# Side-chain chemistry at a mixed strand-and-loop site on a Pedobacter DUF1573 domain-containing protein

## The chemical problem

The target was a DUF1573 domain-containing protein from Pedobacter. The site considered here is awkward because its chemistry changes over short distances. Its strands present valine, leucine, isoleucine and alanine side chains, which favor contact with other nonpolar groups. Among them stand an asparagine, a glutamine and a glutamate, which lose their contacts with water when covered and need polar partners in return. The neighboring loops add two more glutamates, a serine and an arginine, so the electrostatic character also shifts from one edge to the other. A binder must cover the nonpolar surface without leaving these polar and charged groups unsatisfied.

The binder was a 76-residue miniprotein, rich in charged residues. Mutations were introduced into it and each variant was compared with the best design so far, called the reference. All structures were computed, and the changes in binding reported here are a model's predictions, not laboratory observations. Residues are numbered sequentially along each chain.

Target sequence: MKNKFIYFALLSLIYYSCKPIRKPILNVNHLVYDFKSIGKQDSVAGEFLIRNSGNDDLIIENIAPSCSCTIIGFEKKAIPPGKSALVKFVYKPVPAYDTGKVLKEIVLQANTEERLYVLKIIGSVY

Starting binder sequence: DDEDKEEDKLIKILQRLIQQLQRAMKAKDPEAIEQFADMVREAIRILRKKVTDPKRLKKIQKLLRAARSLLAEVEQ

Modelled complex:
Amino acid sequence: MKNKFIYFALLSLIYYSCKPIRKPILNVNHLVYDFKSIGKQDSVAGEFLIRNSGNDDLIIENIAPSCSCTIIGFEKKAIPPGKSALVKFVYKPVPAYDTGKVLKEIVLQANTEERLYVLKIIGSVY
Amino acid sequence: DDEDKEEDKLIKILQRLIQQLQRAMKAKDPEAIEQFADMVREAIRILRKKVTDPKRLKKIQKLLRAARSLLAEVEQ
């Protein structure tokens, strides 16, 4: 009788461990912006689509741009499950440093398990 | 090999965040300082959790010390 009770208690613990965990998930399939090609005197206005593929609210907590990128807008309110928000940026080449193929990185912090994500801006500057 | 690639990505992220925090401090921008300092702290936390190999930890020790020193400067 004691062994049955202990076995039932252990099954209850396993049951609780199998419950769905509610968490946001930032979909990583849209984290690259390719501006193709621009001149050194040009600038790029672009955006990243941040999609919540989880089952709880996704919050963009912080964005750290690289030296030549300016973040001009992002949604600070929660992004519900299945919804998306935009991170808008402007990239302006620094003529002394940005020539040829470039890769600029923006670090995004979110309330997900992974916490940090890299948004990439790629292209060529001539 | 995939874990080493992910760790190298995080190391690059931390290096960039340190540069941005230093820039924010020179600009005396308190909102930017707080934002970048928070991200530096988070990057350190993730790196220390993910990098368990003593050899790799030794390789990034100088970077971690630089990051912690910068954060201490912010808190003054």
């Amino acid at each position: 009788m004691k062994n049955k009770f202990i076995y039932f208690a252990l099954l209850s613990l396993i049951y609780y461990s199998c419950k769905p965990i509610r968490k946001p998930i930032l979909n990583v399939n849209h984290l690259v912006y390719d501006f193709k090609s621009i001149g050194k005197q040009d600038s790029v206005a672009g955006e990243f689509l941040i999609r919540n593929s989880g089952n709880d609210d996704l919050i963009i907590e912080n964005i750290a741009p690289s030296c030549s990128c300016t973040i001009i807008g992002f949604e600070k309110k929660a992004i519900p499950p299945g919804k998306s928000a935009l991170v808008k940026f402007v990239y302006k080449p620094v003529p002394a440093y940005d020539t040829g193929k470039v890769l600029k990185e923006i670090v995004l912090q979110a309330n997900t398990e992974e916490r940090l994500y890299v948004l990439k801006i790629i292209g060529s500057v001539y | 090999d995939d874990e080493d690639k992910e760790e190298d990505k995080l190391i690059k992220i931390l290096q960039r965040l340190i540069q941005q925090l230093q820039r924010a401090m020179k600009a005396k921008d308190p909102e930017a300082i707080e934002q970048f300092a928070d991200m530096v702290r988070e990057a350190i936390r993730i790196l220390r959790k993910k990098v368990t190999d003593p050899k790799r930890l030794k390789k990034i020790q100088k970077l971690l010390r630089a990051a912690r020193s910068l954060l201490a400067e912010v808190e003054q």

For the starting binder, the model did not settle on a reliable placement against the target. It served as the first reference.

## The middle of helix 2

The first variant carried Met39 to Asn, in the binder's helix 2. Its predicted affinity was lower than that of the reference, which stayed unchanged. The mutation exchanged a flexible, nonpolar side chain for a short, polar amide. Neither the old nor the new binder had a dependable modelled pose, so no contact could be assigned to residue 39 in either, and the contacts cannot explain the predicted loss.

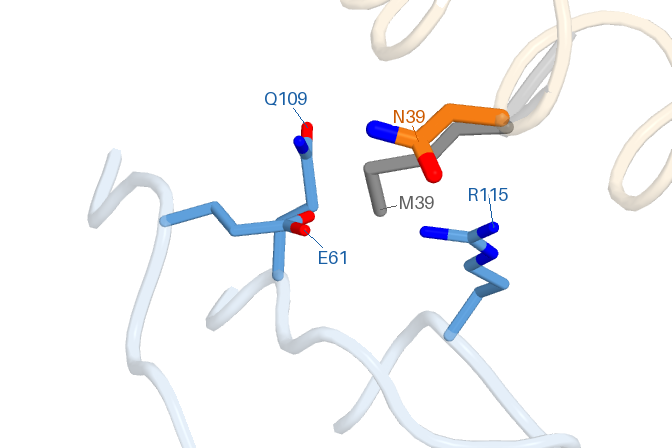
Close-up of Met39 to Asn, with the earlier binder laid onto the new pose: old side chain gray, new one orange, and target residues Glu61, Gln109 and Arg115 blue. Each close-up shows one of several predicted models, with close polar atoms joined by dashes; the text counts only contacts that most of the models share.

The next variant tested Ala43 to Asp, one helical turn further along helix 2. Computed binding went down, and the starting binder remained the reference. A small, nonpolar methyl group had been replaced by a negatively charged carboxylate. Here too the placement was unreliable before and after the mutation, so what residue 43 faced on the target, and why the prediction worsened, could not be read from the models.

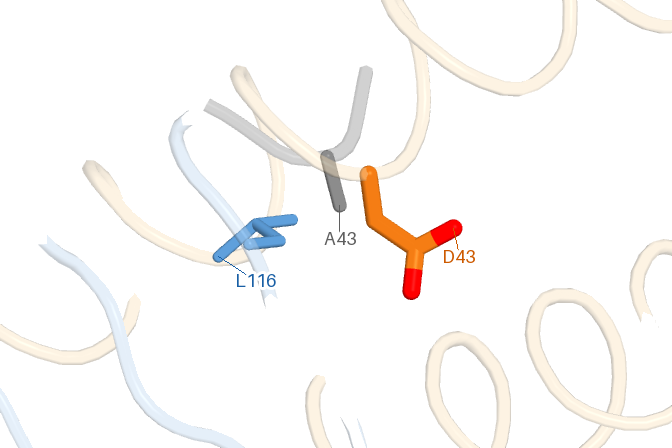
Close-up of Ala43 to Asp, with target residue Leu116 drawn.

## Helix 1 and helix 2 at the strands

Two mutations were then combined: Gln20 to His in helix 1 and Met39 to Phe in helix 2. The variant showed a large predicted gain in affinity and became the reference, with both mutations carried forward. The model now gave a confident pose. In it, the binder's His20 formed a hydrogen bond to the target's Glu105, while Phe39 lay against Asn62, Ile63, Ala64, Val107, Gln109 and Leu116. An aromatic ring is large and nonpolar, which plausibly suited the aliphatic part of that surface, and histidine offered a polar partner for a glutamate. Because the two mutations arrived together, the gain cannot be divided between them.

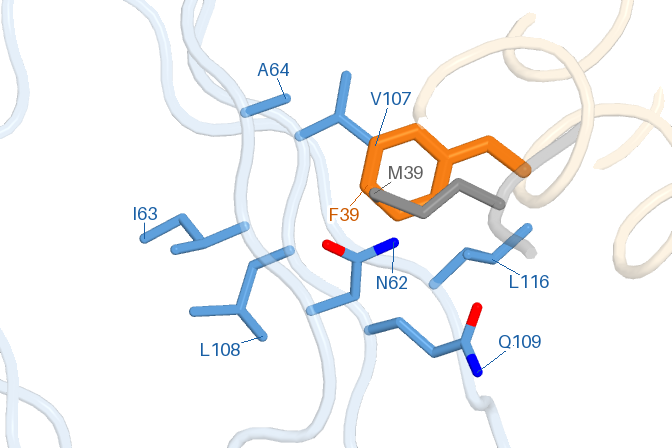
Close-up of Met39 to Phe, with target residues Asn62, Ile63, Ala64, Val107, Leu108, Gln109 and Leu116 drawn.

Another pair followed, both in helix 1: Arg16 to Val and His20 to Glu. The combination was predicted to destabilize the complex, and the reference was kept. In the reference, Arg16 made a salt bridge with the target's Glu105, and His20 hydrogen-bonded to the same residue. In the variant, Val16 had only slight contact with Glu105, and Glu20 touched Ser66 while bringing a second negative charge near Glu105. Contact between the binder's Glu42 and the target's Arg115 was also lost. The likely reason is electrostatic: Glu105 lost a positively charged partner and gained a negatively charged neighbor. The separate share of each mutation remained unknown.

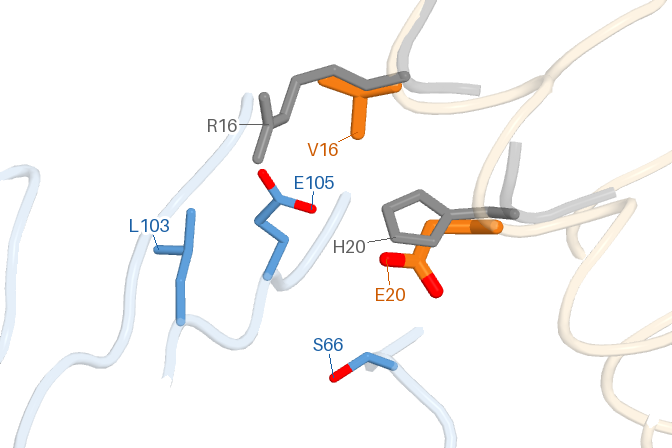
Close-up of His20 to Glu and Arg16 to Val, with target residues Ser66, Leu103 and Glu105 drawn.

## Helix 2 over the strand surface

Gln35 to Tyr, near the start of helix 2, came next. It brought a large predicted loss of affinity and was not retained. In the reference, the side chain of Gln35 hydrogen-bonded to the target's Asn62 and to the backbone of Ile63, and it also rested against Ala64. With tyrosine there, the model no longer produced a trustworthy pose. Tyrosine is much bulkier than glutamine and lacks its amide, so it probably could not replace that combination of contacts.

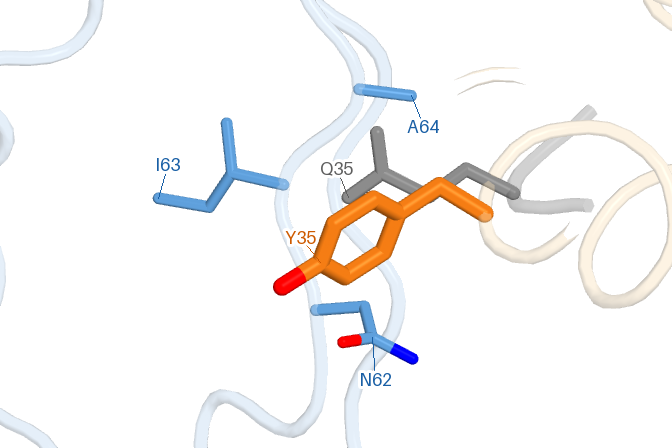
Close-up of Gln35 to Tyr, with target residues Asn62, Ile63 and Ala64 drawn.

The following variant carried Phe39 to Tyr, a change that adds a single hydroxyl group to the ring. Computed binding fell sharply, and Phe39 stayed in the reference. Phenylalanine had covered Asn62, Ile63, Ala64, Val107, Gln109 and Leu116 of the target, whereas the tyrosine variant had no reliable placement. One inference is that the added polar group was poorly tolerated where the ring met mostly nonpolar side chains. Without a dependable pose, this could not be checked against new contacts.

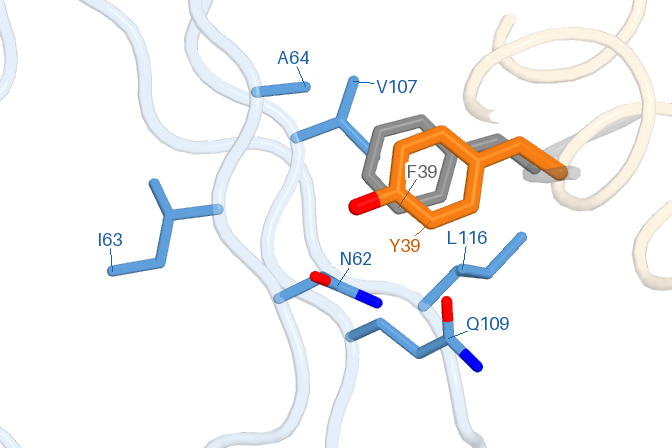
Close-up of Phe39 to Tyr, with target residues Asn62, Ile63, Ala64, Val107, Gln109 and Leu116 drawn.

## The later part of helix 2

Lys49 to Glu reversed a charge near the end of helix 2. Predicted affinity was essentially unchanged, and the reference kept its lysine. Neither side chain held a lasting contact with the target, which fits the small effect of even a full charge reversal.

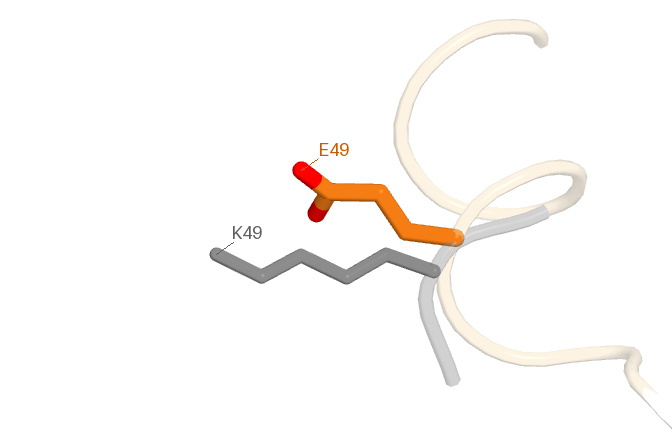
Close-up of Lys49 to Glu, with no target residue close enough to be drawn.

Glu42 to Gly, further back along the same helix, removed an entire side chain. The complex was predicted to be strongly destabilized, and the mutation was dropped. Glu42 had formed a salt bridge with the target's Arg115 and lain against Gln109, Arg115 and Leu116; glycine held no lasting contact with the target. The modelled pose also changed elsewhere. The binder's Arg16 came near Lys120 of the target, a pairing of like charges, while the binder's Arg45 was no longer close to Arg115. Loss of the negative charge opposite Arg115 is the simplest explanation, although glycine also tends to loosen a helix.

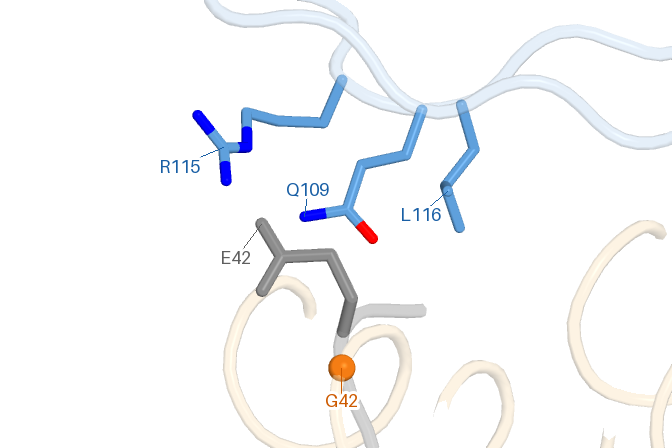
Close-up of Glu42 to Gly, with target residues Gln109, Arg115 and Leu116 drawn.

Lys50 to Met replaced a charged side chain with a nonpolar one near the end of helix 2. The model predicted no appreciable change in binding, and the reference stood. Residue 50 lacked a steady contact with the target both before and after, so there was little interaction to gain or lose.

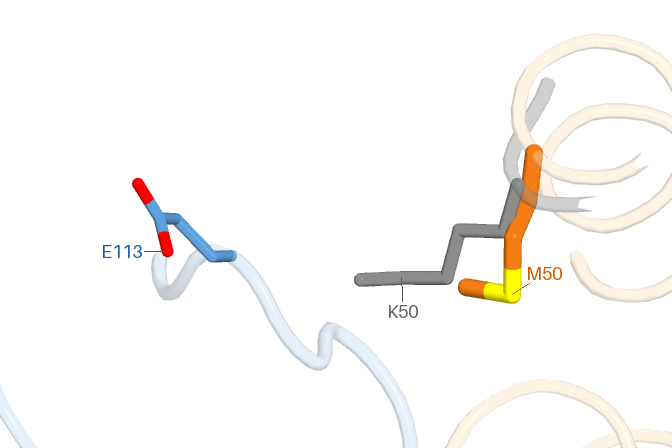
Close-up of Lys50 to Met, with target residue Glu113 drawn.

## Between the asparagine edge and helix 1

Position 35 was revisited with Gln35 to Leu, a side chain of similar size but without polar atoms. Predicted affinity was much lower, and glutamine was kept. Leu35 still touched Ala64 of the target, but the hydrogen bonds to Asn62 and to the backbone of Ile63 were gone. Other contacts shifted: the binder's Glu42 lost its contact with Arg115 and Leu116, its Glu6 came near the like-charged Glu114, and His20 settled against Ser66. Since leucine preserved the nonpolar contact but not the hydrogen bonds, the latter probably mattered more here.

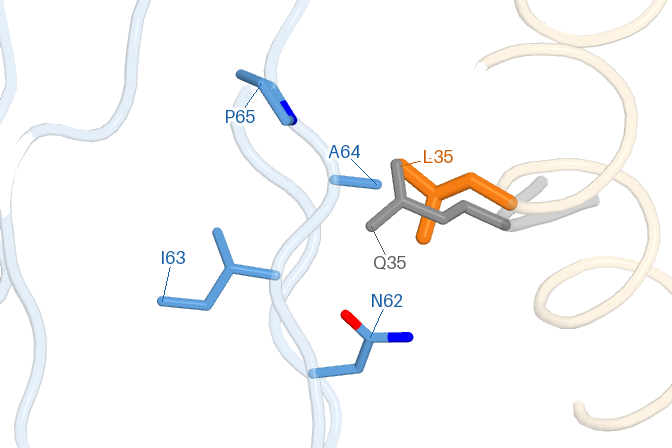
Close-up of Gln35 to Leu, with target residues Asn62, Ile63, Ala64 and Pro65 drawn.

The next variant paired Ile13 to Val in helix 1 with Lys50 to Met in helix 2. Computed binding was weaker than for the reference, which was retained. Ile13 had rested against the target's Val118; the shorter valine scarcely reached it. Residue 50 again had no lasting contact, and Lys50 to Met alone had been neutral against this same reference. The predicted loss therefore points to Ile13 to Val, probably through reduced nonpolar contact.

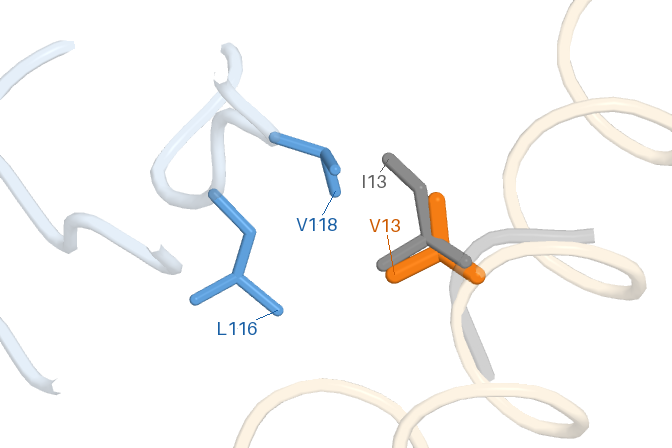
Close-up of Ile13 to Val, with target residues Leu116 and Val118 drawn.

Arg16 to Lys, in helix 1, kept the positive charge but changed the group carrying it. The variant had lower predicted affinity, so arginine remained. The salt bridge with the target's Glu105 survived, and Lys16 also lay against that residue. However, the new side chain came close to Lys120, another positive charge. That repulsion may account for the loss, but the contacts leave the question open.

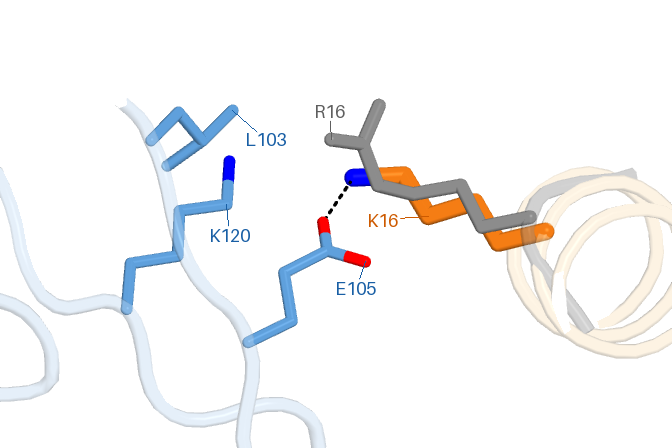
Close-up of Arg16 to Lys, with target residues Leu103, Glu105 and Lys120 drawn.

Gln22 to Arg, also in helix 1, introduced a positive charge in place of a neutral amide. It gave a predicted gain in affinity and was carried forward into a new reference. Neither glutamine nor arginine made a steady contact with the target, so the modelled interface does not explain the improvement.

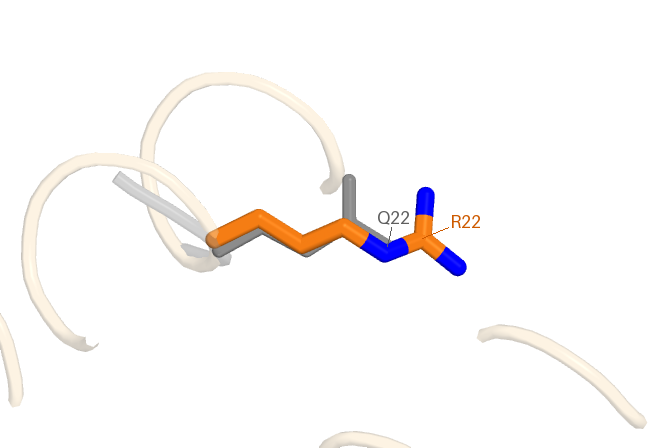
Close-up of Gln22 to Arg, with no target residue close enough to be drawn.

## Both helices across the site

Phe39 to Leu tested an aliphatic side chain in the place of the ring. The complex was predicted to be less stable, and phenylalanine was kept. In the updated reference, Phe39 covered Asn62, Ile63, Ala64, Val107, Leu108 and Gln109 of the target. Leu39 reached only Val107 and Gln109, and the neighboring Phe36 of the binder lost its contact with Val107. Leucine is nonpolar but smaller than phenylalanine, so the loss probably reflected reduced coverage of the strands.

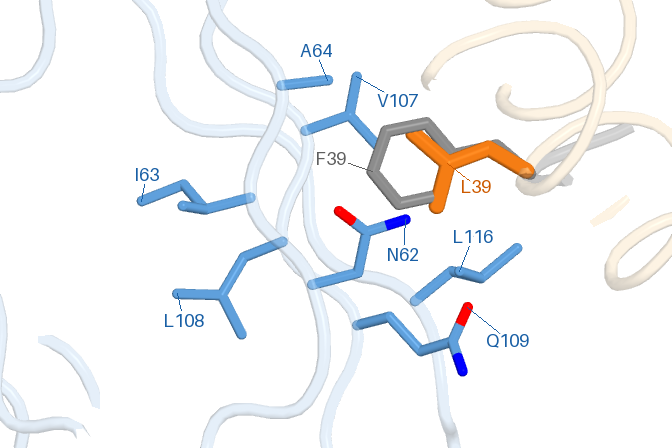
Close-up of Phe39 to Leu, with target residues Asn62, Ile63, Ala64, Val107, Leu108, Gln109 and Leu116 drawn.

A double variant then joined Ile13 to Leu in helix 1 with Glu42 to Lys in helix 2. A large drop in affinity was predicted, and neither mutation was adopted. Before the change, Ile13 touched Val118, while Glu42 touched Gln109, Arg115 and Leu116 and made its salt bridge with Arg115. Afterward, no dependable pose remained. Lysine would have set a positive charge where a negative one had faced the target's arginine, a plausible source of trouble, but the pair does not show how much the leucine contributed.

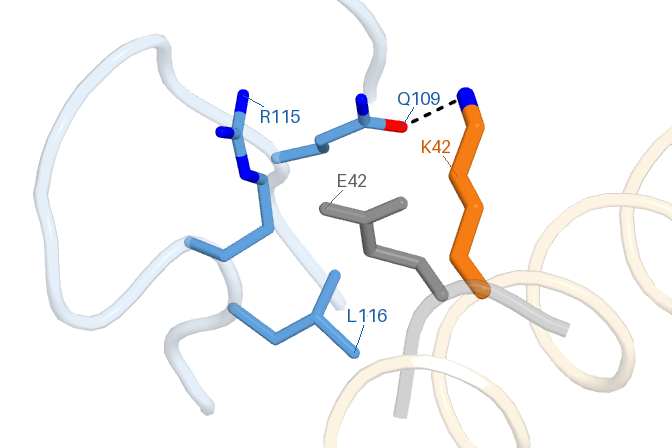
Close-up of Glu42 to Lys, with target residues Gln109, Arg115 and Leu116 drawn.

## The helix ends near the glutamate loop

Lys9 to Arg, near the start of helix 1, exchanged one positively charged side chain for another. Computed binding went up, and the variant became the reference. Lys9 had held no steady contact with the target. Arg9 hydrogen-bonded through its side chain to the backbone of Glu114 and Leu116, and it also lay against Glu114. Arginine's larger, hydrogen-bond-rich charged group probably favored these added contacts.

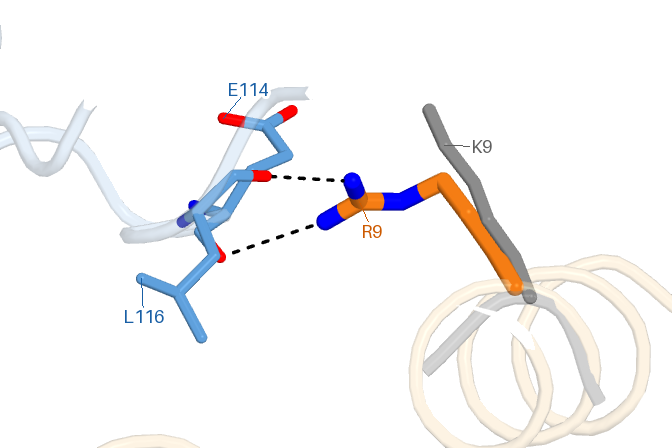
Close-up of Lys9 to Arg, with target residues Glu114 and Leu116 drawn.

The last variant made the same exchange near the end of helix 2, Lys50 to Arg. Predicted affinity was level with the reference, and lysine stayed. Both side chains only grazed the target's Glu113. Opposite charge alone evidently brought no predicted benefit when contact remained this slight.

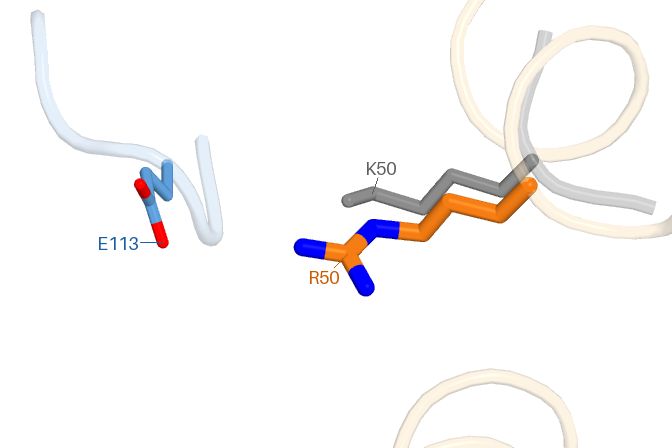
Close-up of Lys50 to Arg, with target residue Glu113 drawn.

## The resulting interface

The best design overall was therefore the one that carried Lys9 to Arg, Gln20 to His, Gln22 to Arg and Met39 to Phe. Its predicted affinity was far higher than that of the starting binder, and its modelled interface was confident.

Final binder sequence: DDEDKEEDRLIKILQRLIQHLRRAMKAKDPEAIEQFADFVREAIRILRKKVTDPKRLKKIQKLLRAARSLLAEVEQ

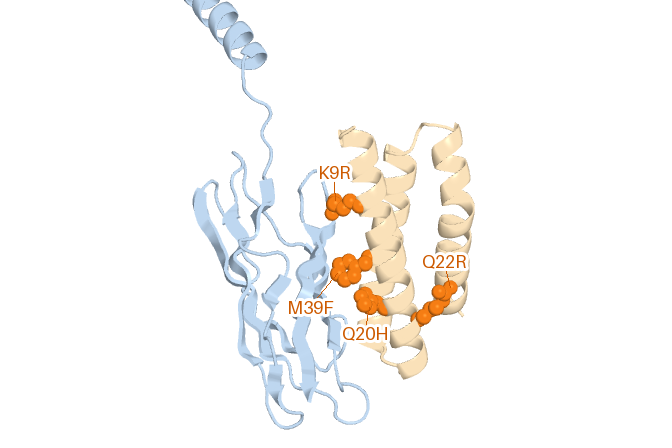
The whole final complex, with the target in pale blue, the binder in pale orange and the side chains that differ from the start shown as orange spheres.

## What this target wants from a binder

The predictions favored a nonpolar center framed by matched polar contacts. At the center, position 39 called for a large aromatic side chain without a polar group. Phenylalanine covered the strand residues around Ile63, Ala64 and Val107; leucine covered less, and tyrosine cost the complex its reliable pose. Phe36 and Leu17 of the binder added nonpolar contact with Val107 in the final model, though neither was varied. Position 13 favored isoleucine, which reached Leu116 and Val118. Valine appeared too short, while leucine was tested only beside a harmful-looking charge reversal and remains unresolved.

Around this center, position 35 needed a side chain that could both hydrogen-bond to the strand backbone at Ile63 and fit against Ala64. Glutamine did so, and neither tyrosine nor leucine was an adequate substitute. Position 42 favored a negative charge facing Arg115, as the glycine variant showed most directly. Position 16 favored arginine opposite Glu105; lysine kept the salt bridge but was still predicted to be weaker. Histidine at position 20 also hydrogen-bonded to Glu105, but it was only ever changed together with another residue, so its own value is uncertain. At position 9, arginine was favored for its hydrogen bonds to the loop backbone at Glu114 and Leu116.

The main things to avoid were negative charge near Glu105, loss of the negative charge near Arg115, and the removal of hydrogen-bonding groups from position 35. The binder's Arg45 still sat near the like-charged Arg115 in the final model, an untested point that could be examined next. Changes at positions 49 and 50 had little predicted effect, consistent with their slight or absent contact. Arginine at position 22 was favored for reasons the interface does not reveal, a reminder that contacts explain only part of a predicted change.